# Mutational analysis of a minibinder against a GST N-terminal domain-containing protein

Target, a GST N-terminal domain-containing protein from Alphaproteobacteria: MPQRYPSAKIIVILFYTQNSPFARTARIALREWGQLTGTEERLAANREVDNPVLLFSPVGRVPTIVDGGLVITEARAVFAYIKARAQGSREAPPEVDSWAAVAAEGQIVGFLEGIATWVRENRRAPQERSSFLAAVEHDRMTRCLVHLDELAAERRLPNVREFGGAALASALQLMSMHNLCVGWEASHRNLSEWLNPQLMRPSMLSTQPVI

Starting design, a 66-residue minibinder: SSDDDDLWDVFNDEALLALLSPSDREYMRELRERFEAADDDDDDDEIAEIAREVMRVFRRAARRRA

The two are predicted to dock like this:
Amino acid sequence: MPQRYPSAKIIVILFYTQNSPFARTARIALREWGQLTGTEERLAANREVDNPVLLFSPVGRVPTIVDGGLVITEARAVFAYIKARAQGSREAPPEVDSWAAVAAEGQIVGFLEGIATWVRENRRAPQERSSFLAAVEHDRMTRCLVHLDELAAERRLPNVREFGGAALASALQLMSMHNLCVGWEASHRNLSEWLNPQLMRPSMLSTQPVI
Amino acid sequence: SSDDDDLWDVFNDEALLALLSPSDREYMRELRERFEAADDDDDDDEIAEIAREVMRVFRRAARRRA
């Protein structure tokens, strides 16, 4: 009786950390598009040399998805890959919905990146932090909240089944968990009303960040 | 409105509830009973509070798995 590796279906691996809003978008996609069963979510050590993502990608960041010999990194690309797999597509998605959608998604990504930058700065010892850089990112947050609230009022925000929605919901939760822009929900009612049903989705509940 | 439908979906999702400790699953049953009463009464403020409590349950479950 030979012992052999089971002829397992290819296990897709998604590398993540529990507090990365970028990696969270991919985890949301796995759940929203029914791809969790076929994918192993693997916690990447956030520490330096022991980062298992480096075995596959020199970027070493999360999210990173590994599917056989294919390695895809960067949250938008990973989300698109998961969605394409769910839809049975073997081809990269070549098209954009509209230039307006591309523009809104870029603004959402910039909002998320600014919050992540602030969080990273805030992890430094207090005497090492740049108050200037923290203020720049906080000002970005306040400008973005006004704009995103307007988009919500116009019903121009996607839900979390799309990358832009997953990124925005993740960003707003991260912002609130770090006590940034406290009270934003009351002054940006359209945005908070957009957010609340997203938060009750199983994909959002089962991917809560750990701060 | 859609918050009501979302909470019913959560309370009925066995795979989602399986992520919780036994005590948190019991608390979710209590929240479901509160929700049924609030839904019958169209008590939107109570429904919103129940949604916040559901979020807290899943946040502490995430911490346990960390």

## The binding site

The site lies mostly near the target's C-terminus. Helices supply N196, P197, L199, M200, P202, L205 and S206, along with Q173 and M177, and loops supply Q18, Q208 and V210. In the starting design, binder residues V10, L16, V54, M55 and F58 converge on target L205, while D6, A51 and M55 meet target M200. The end of the binder's helix 4 runs past target Q208 toward V210.

All structures and effects on binding described here come from computation rather than measurement. Each variant is made from the running best, initially the starting design, and compared with it.

## The hydrophobic patch and neighbouring loops

Once V10R and L16Y are introduced, the design is predicted to become a weaker binder. V10 in helix 1 and L16 in helix 2 both rest on target L205, and L16 also covers target P202. Neither replacement can be placed with confidence. A charged arginine and a larger, more polar tyrosine plausibly suit this nonpolar surface poorly, although their effects cannot be separated.

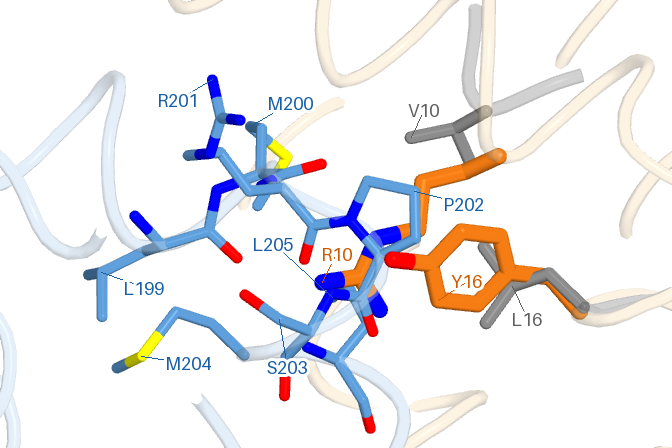
V10R and L16Y laid onto the earlier pose, with old side chains in gray, new ones in orange and target residues, including M200, P202 and L205, in blue. Only one of the repeated predictions is pictured each time, with dashes for its possible hydrogen bonds; the text goes by what most predictions agree on, which may be fewer bonds.

Under A66N, predicted affinity for the target holds about steady. The binder's last residue trades alanine's packing against target Q18 and V210 for a hydrogen bond to Q18. An amide pairing at a chain end must compete with water, which may explain the even exchange. The mutation is not kept.

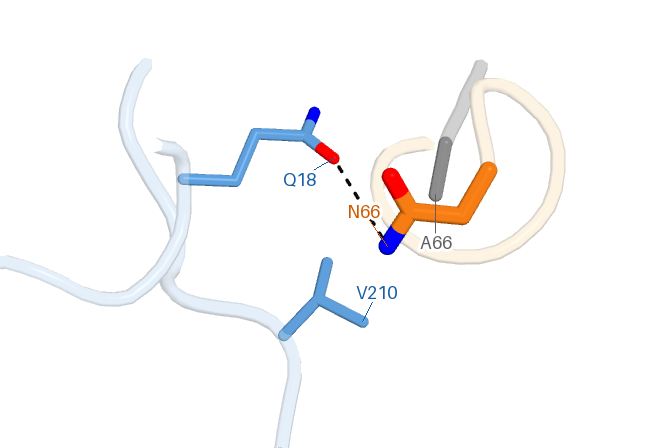
A66N beside target Q18 and V210.

Modelling suggests that, with M55K, the binder loses affinity for the target. M55 extends from helix 4 to target L199, M200, L205 and Q208, whereas the lysine variant has no reliable bound arrangement. Lysine is similarly long and flexible, so the likely cost is bringing a charge into largely hydrophobic surroundings.

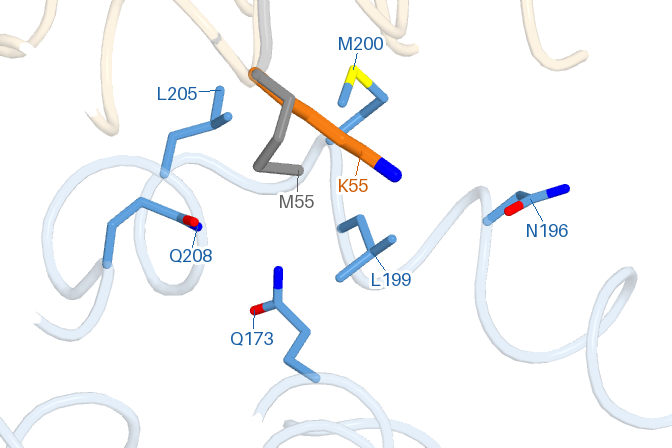
M55K laid onto the earlier pose, among target L199, M200, L205 and Q208.

Should V54M and R59L be adopted, the target is expected to be held more weakly. Both positions lie in helix 4, where V54 contacts target L205, and R59 lies against target M177 and hydrogen-bonds to Q208. The variant's contacts are uncertain. A leucine side chain cannot form that bond, and methionine may fit less well than valine, so either mutation could be responsible. The starting design remains the running best.

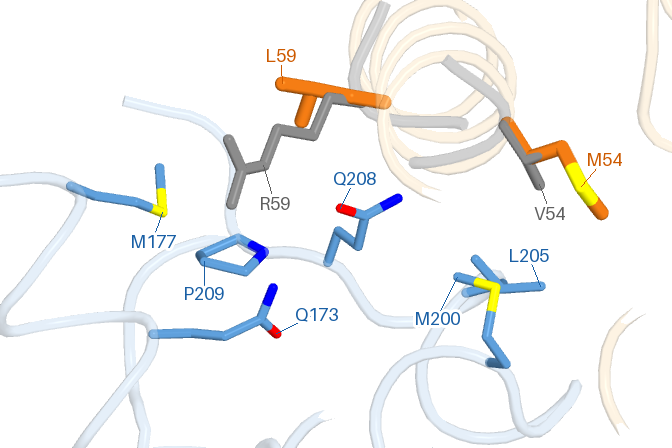
V54M and R59L with target M177, M200, L205 and Q208.

## Helix 1 and the surroundings of target M200

Think of D3L as a large upgrade to predicted binding. Near the start of helix 1, D3 only grazes target N196 and P197, and L3 makes similarly slight contact with target M200. These contacts do not explain the size of the gain. One possibility is that a nonpolar, helix-favouring residue steadies the binder's very acidic N-terminal stretch and removes a charge from the edge of a hydrophobic surface. D3L is carried forward.

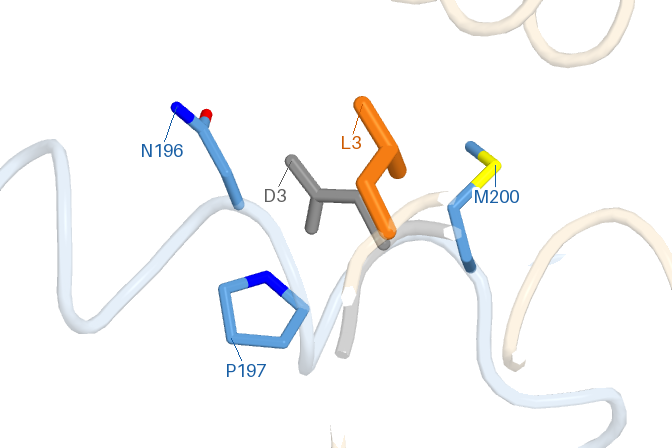
D3L near target N196, P197 and M200.

Once A51M is introduced, the design becomes a far weaker binder in the model. In the running best, A51 of helix 4 touches target M200 only lightly, which might suggest room for a larger residue. The methionine variant, however, yields no dependable complex. The small alanine may be what allows helix 4 to approach the target closely.

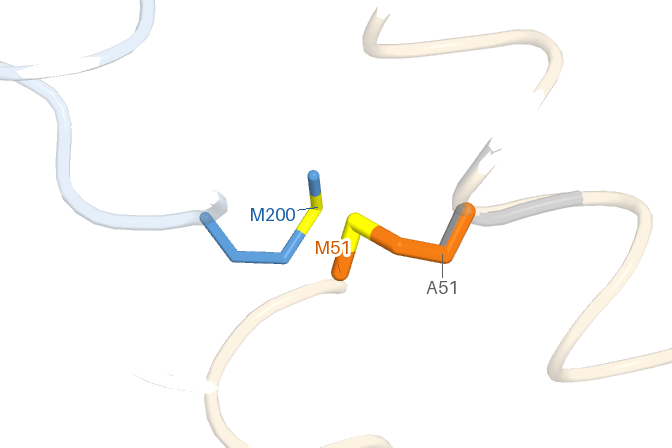
A51M laid onto the earlier pose, next to target M200.

Under L3P, computed affinity for the target goes down sharply. The light contact of L3 with target M200 gives way to an uncertain binding geometry. Proline lacks a backbone amide hydrogen and restricts backbone angles, so it may reshape the start of helix 1, besides removing whatever leucine contributes.

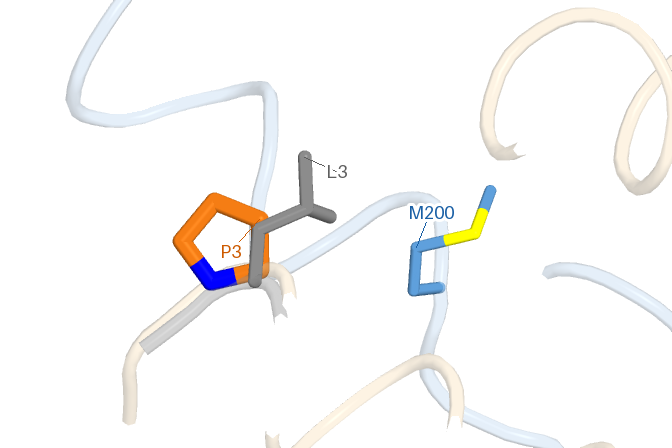
L3P laid onto the earlier pose, with target M200.

Modelling suggests that, with V10L, the binder loses much of its affinity for the target. V10 sits against target L205, and no trustworthy placement emerges for leucine. Both residues are hydrophobic, which points to shape as the cause: leucine branches farther from the backbone and may overfill the space. The running best still carries D3L alone.

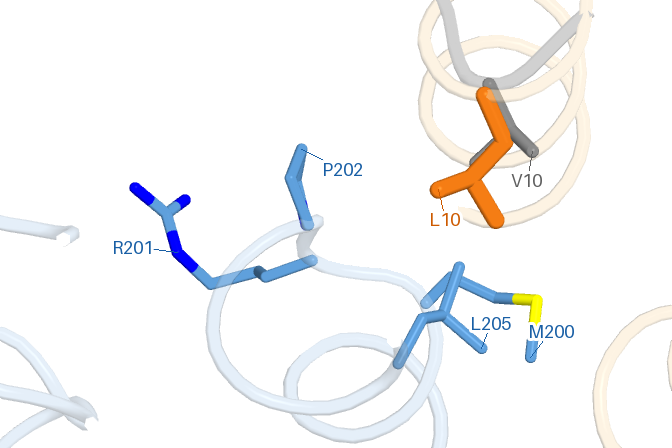
V10L laid onto the earlier pose, near target M200, P202 and L205.

## Helix 4 along target Q208 and V210

Should M55L be adopted, the target is predicted to be held more tightly. In the running best, M55 packs against target L199, L205 and Q208. Leucine only brushes these residues, along with target Q173 and M200, and binder R59 loses its hydrogen bond to Q208. The contacts therefore do not account for the gain. Leucine may help by keeping the position nonpolar with less flexibility to lose on binding. M55L joins D3L in the running best.

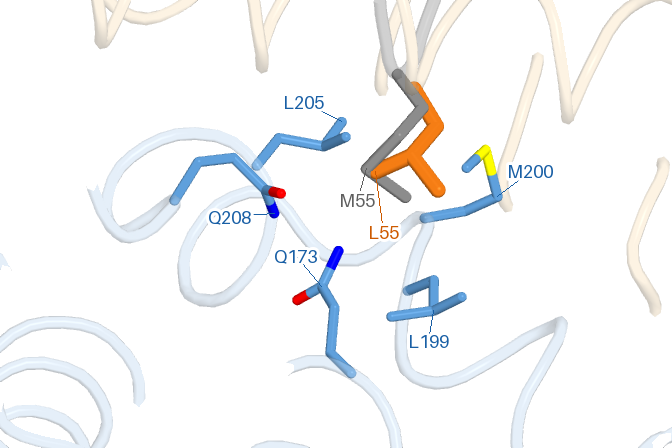
M55L among target Q173, L199, M200, L205 and Q208.

Think of R63L as a roughly neutral mutation for predicted binding. Near the end of helix 4, arginine and leucine alike make only glancing contact with target V210. The position seems too peripheral for added hydrophobicity to matter, and R63 is retained.

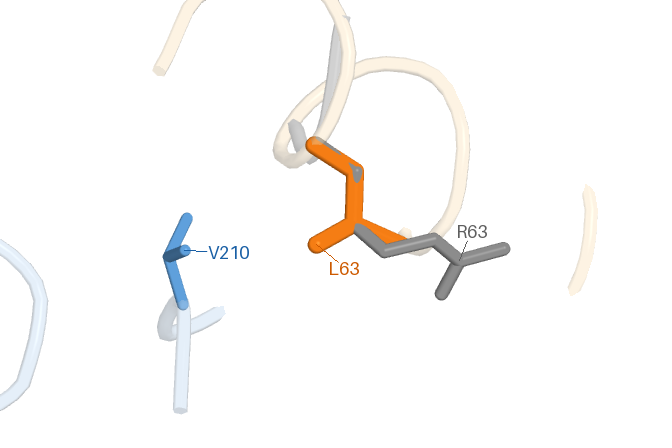
R63L beside target V210.

Once A62L is introduced, the design is computed to bind more weakly. A62 in helix 4 rests on target Q208, and leucine keeps that contact while reaching target S206. Elsewhere, binder V10 gains packing with target M200, and binder L55 with L199 and M200. In exchange, binder L16, L19 and A66 lose their packing with target L205, S206 and V210, respectively. The larger residue appears to shift the binder at the expense of helix 2.

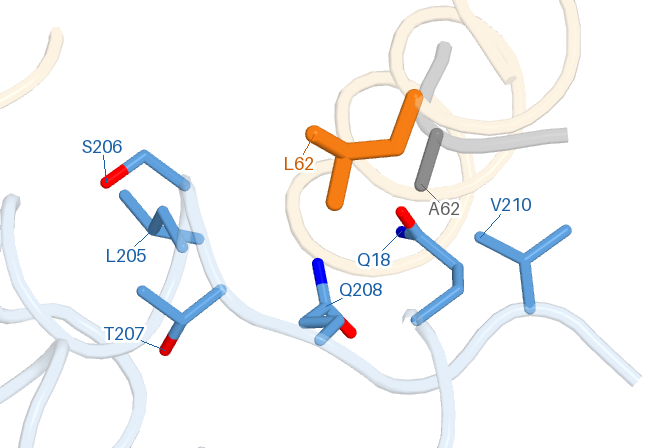
A62L with target L205, S206, Q208 and V210.

Under R59Q and A62L together, predicted affinity for the target goes down. R59 lies against target M177 and Q208, whereas glutamine keeps only Q208 and hydrogen-bonds to it. L62 again adds target S206 to its Q208 contact, and binder L55 gains packing with target L199 and M200 and a backbone hydrogen bond to Q208. Binder L16 and L19 again lose target L205 and S206. The recurrence suggests that L62 displaces helix 2 and that the new hydrogen bonds do not compensate. Neither mutation is kept.

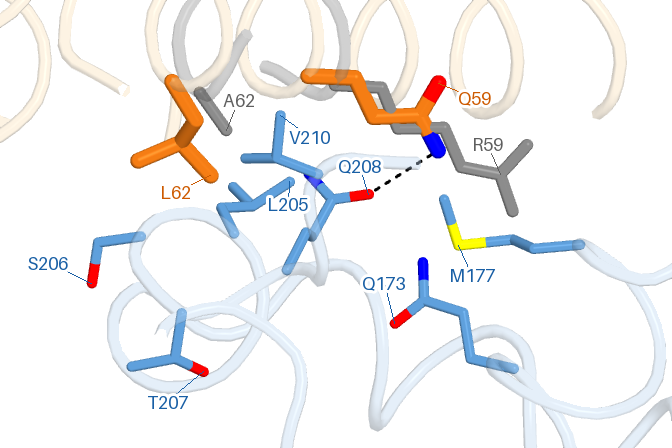
R59Q and A62L with target M177, L205, S206 and Q208.

## The target surface from N196 to L205

Modelling suggests that, with S2P and V54I, the binder gains affinity for the target. Position 2, in the N-terminal loop, has no persistent target contact as either residue. In helix 4, isoleucine preserves valine's contact with target L205 and also reaches M200. Helix 1 engages further, with L3 settling on target N196 and P197, and D6 on P197. Isoleucine adds a carbon while keeping valine's β-branching, and proline may organize the start of helix 1, but neither can be credited alone. Both enter the running best.

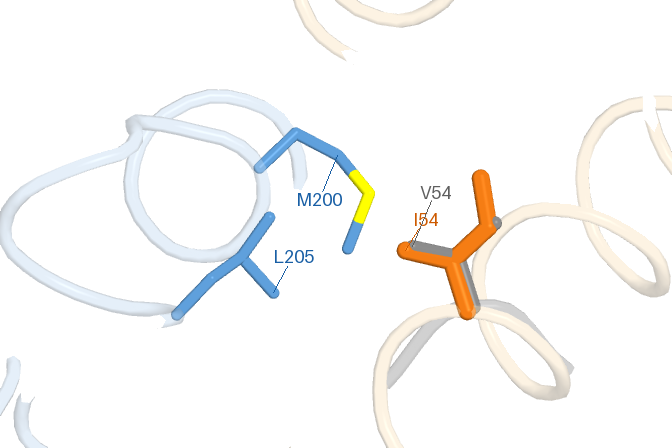
V54I against target M200 and L205.

Should D6G be adopted, the target is expected to be held about equally tightly. D6 in helix 1 leans on target P197, whereas glycine just skims target M200. Binder P2 takes over the P197 contact from L3. This edge of the interface seems able to rearrange at little cost, and D6 stays.

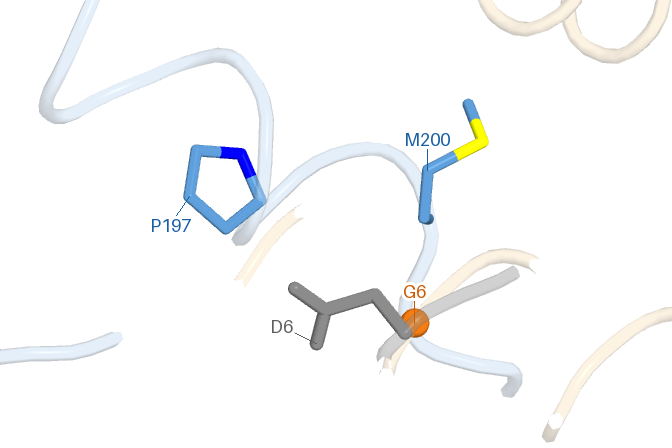
D6G near target P197 and M200.

Think of V10W as a severe downgrade to predicted binding. V10 now contacts both M200 and L205 of the target, but tryptophan makes no lasting contact. Binder L16 gains target S206, while L3 loses target N196 and D6 loses target P197. The indole is probably too large for the space valine occupies and disturbs the seating of helix 1, consistent with the other enlargements at this position.

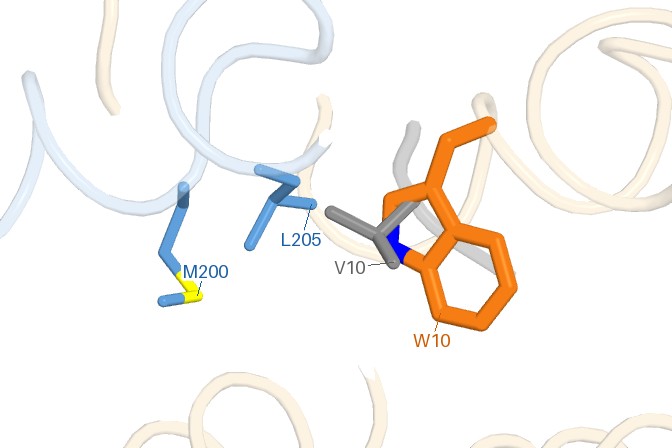
V10W with target M200 and L205.

## The binder's C-terminal half

Once R63M is introduced, the design is predicted to be neither a clearly tighter nor a clearly weaker binder. Methionine, like arginine, only grazes target V210 from the end of helix 4. A flexible nonpolar chain apparently finds no more to grip here than leucine does, and the mutation is not retained.

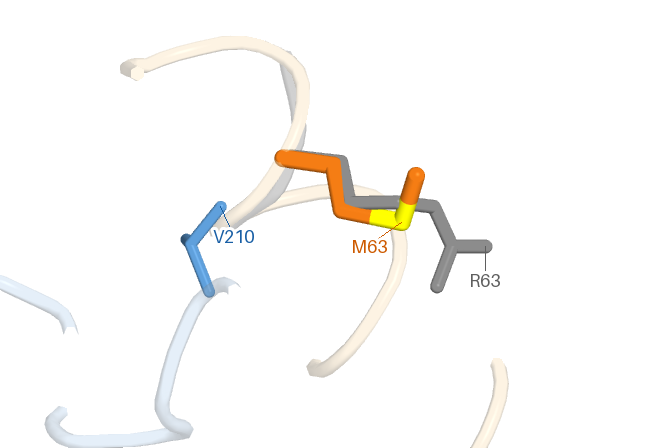
R63M beside target V210.

Under E33R and R63K, computed affinity for the target holds roughly steady. Position 33 in helix 3 has no sustained target contact before or after the charge reversal. Lysine at 63 preserves both the positive charge and the marginal contact with target V210. Both positions seem to lie outside the core of the interface, and the running best is unchanged.

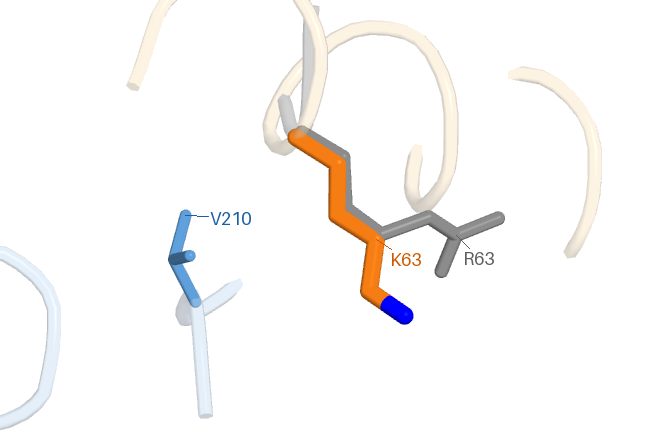
R63K beside target V210.

Modelling suggests that, with L55F and A62V, the binder suffers a large loss of affinity. In helix 4, L55 lightly touches target Q173, L199, M200, L205 and Q208, and A62 sits against Q208. The variant cannot be positioned reliably on the target. A rigid aromatic ring may crowd position 55, and valine is bulkier and less helix-favouring than alanine, but the share of each is unknown. Neither is carried forward.

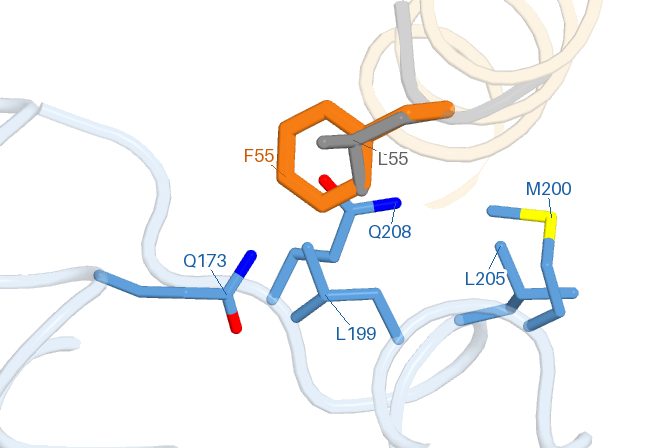
L55F among target Q173, L199, M200, L205 and Q208.

## The whole interface

The best design overall carries S2P, D3L, V54I and M55L: SPLDDDLWDVFNDEALLALLSPSDREYMRELRERFEAADDDDDDDEIAEIAREILRVFRRAARRRA

It is predicted to bind far better than the starting design, and its interface is modelled with confidence.

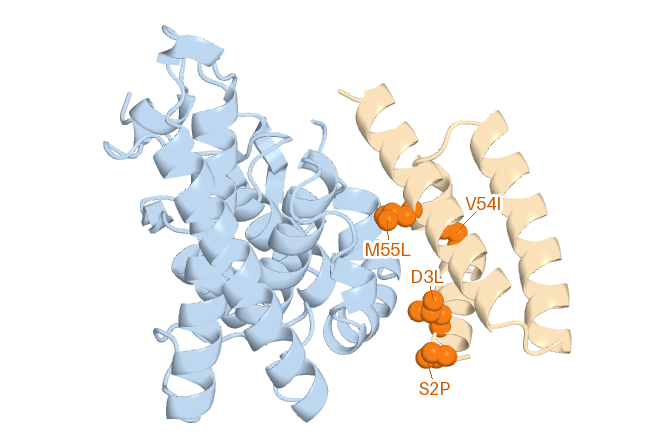
The final complex, with the target in pale blue, the binder in pale orange and the side chains changed by S2P, D3L, V54I and M55L as orange spheres.

The predictions favour a closely fitted hydrophobic surface over target M200 and L205. Binder V10 and I54 contact both, L7 and A51 cover M200, and L16 and F58 cover L205. Helix 2 extends the interface through L16 on target P202 and L19 on target S206. At one edge, binder L3 and D6 meet target P197, with L3 also on N196. At the other, binder R59 spans target M177 and Q208, A62 rests on Q208, and A66 meets V210.

The favoured side chains are leucine at binder positions 3 and 55, compact valine at 10, and alanine at 51 and 62. Isoleucine at 54 is favoured in combination with proline at 2. Positions 6, 33, 63 and 66 tolerate the substitutions tried without a clear gain. The predictions argue against a positive charge at 55, proline at 3 and added bulk at 10, 51 or 62, and against gaining contacts on helix 4 at the cost of those made by helix 2.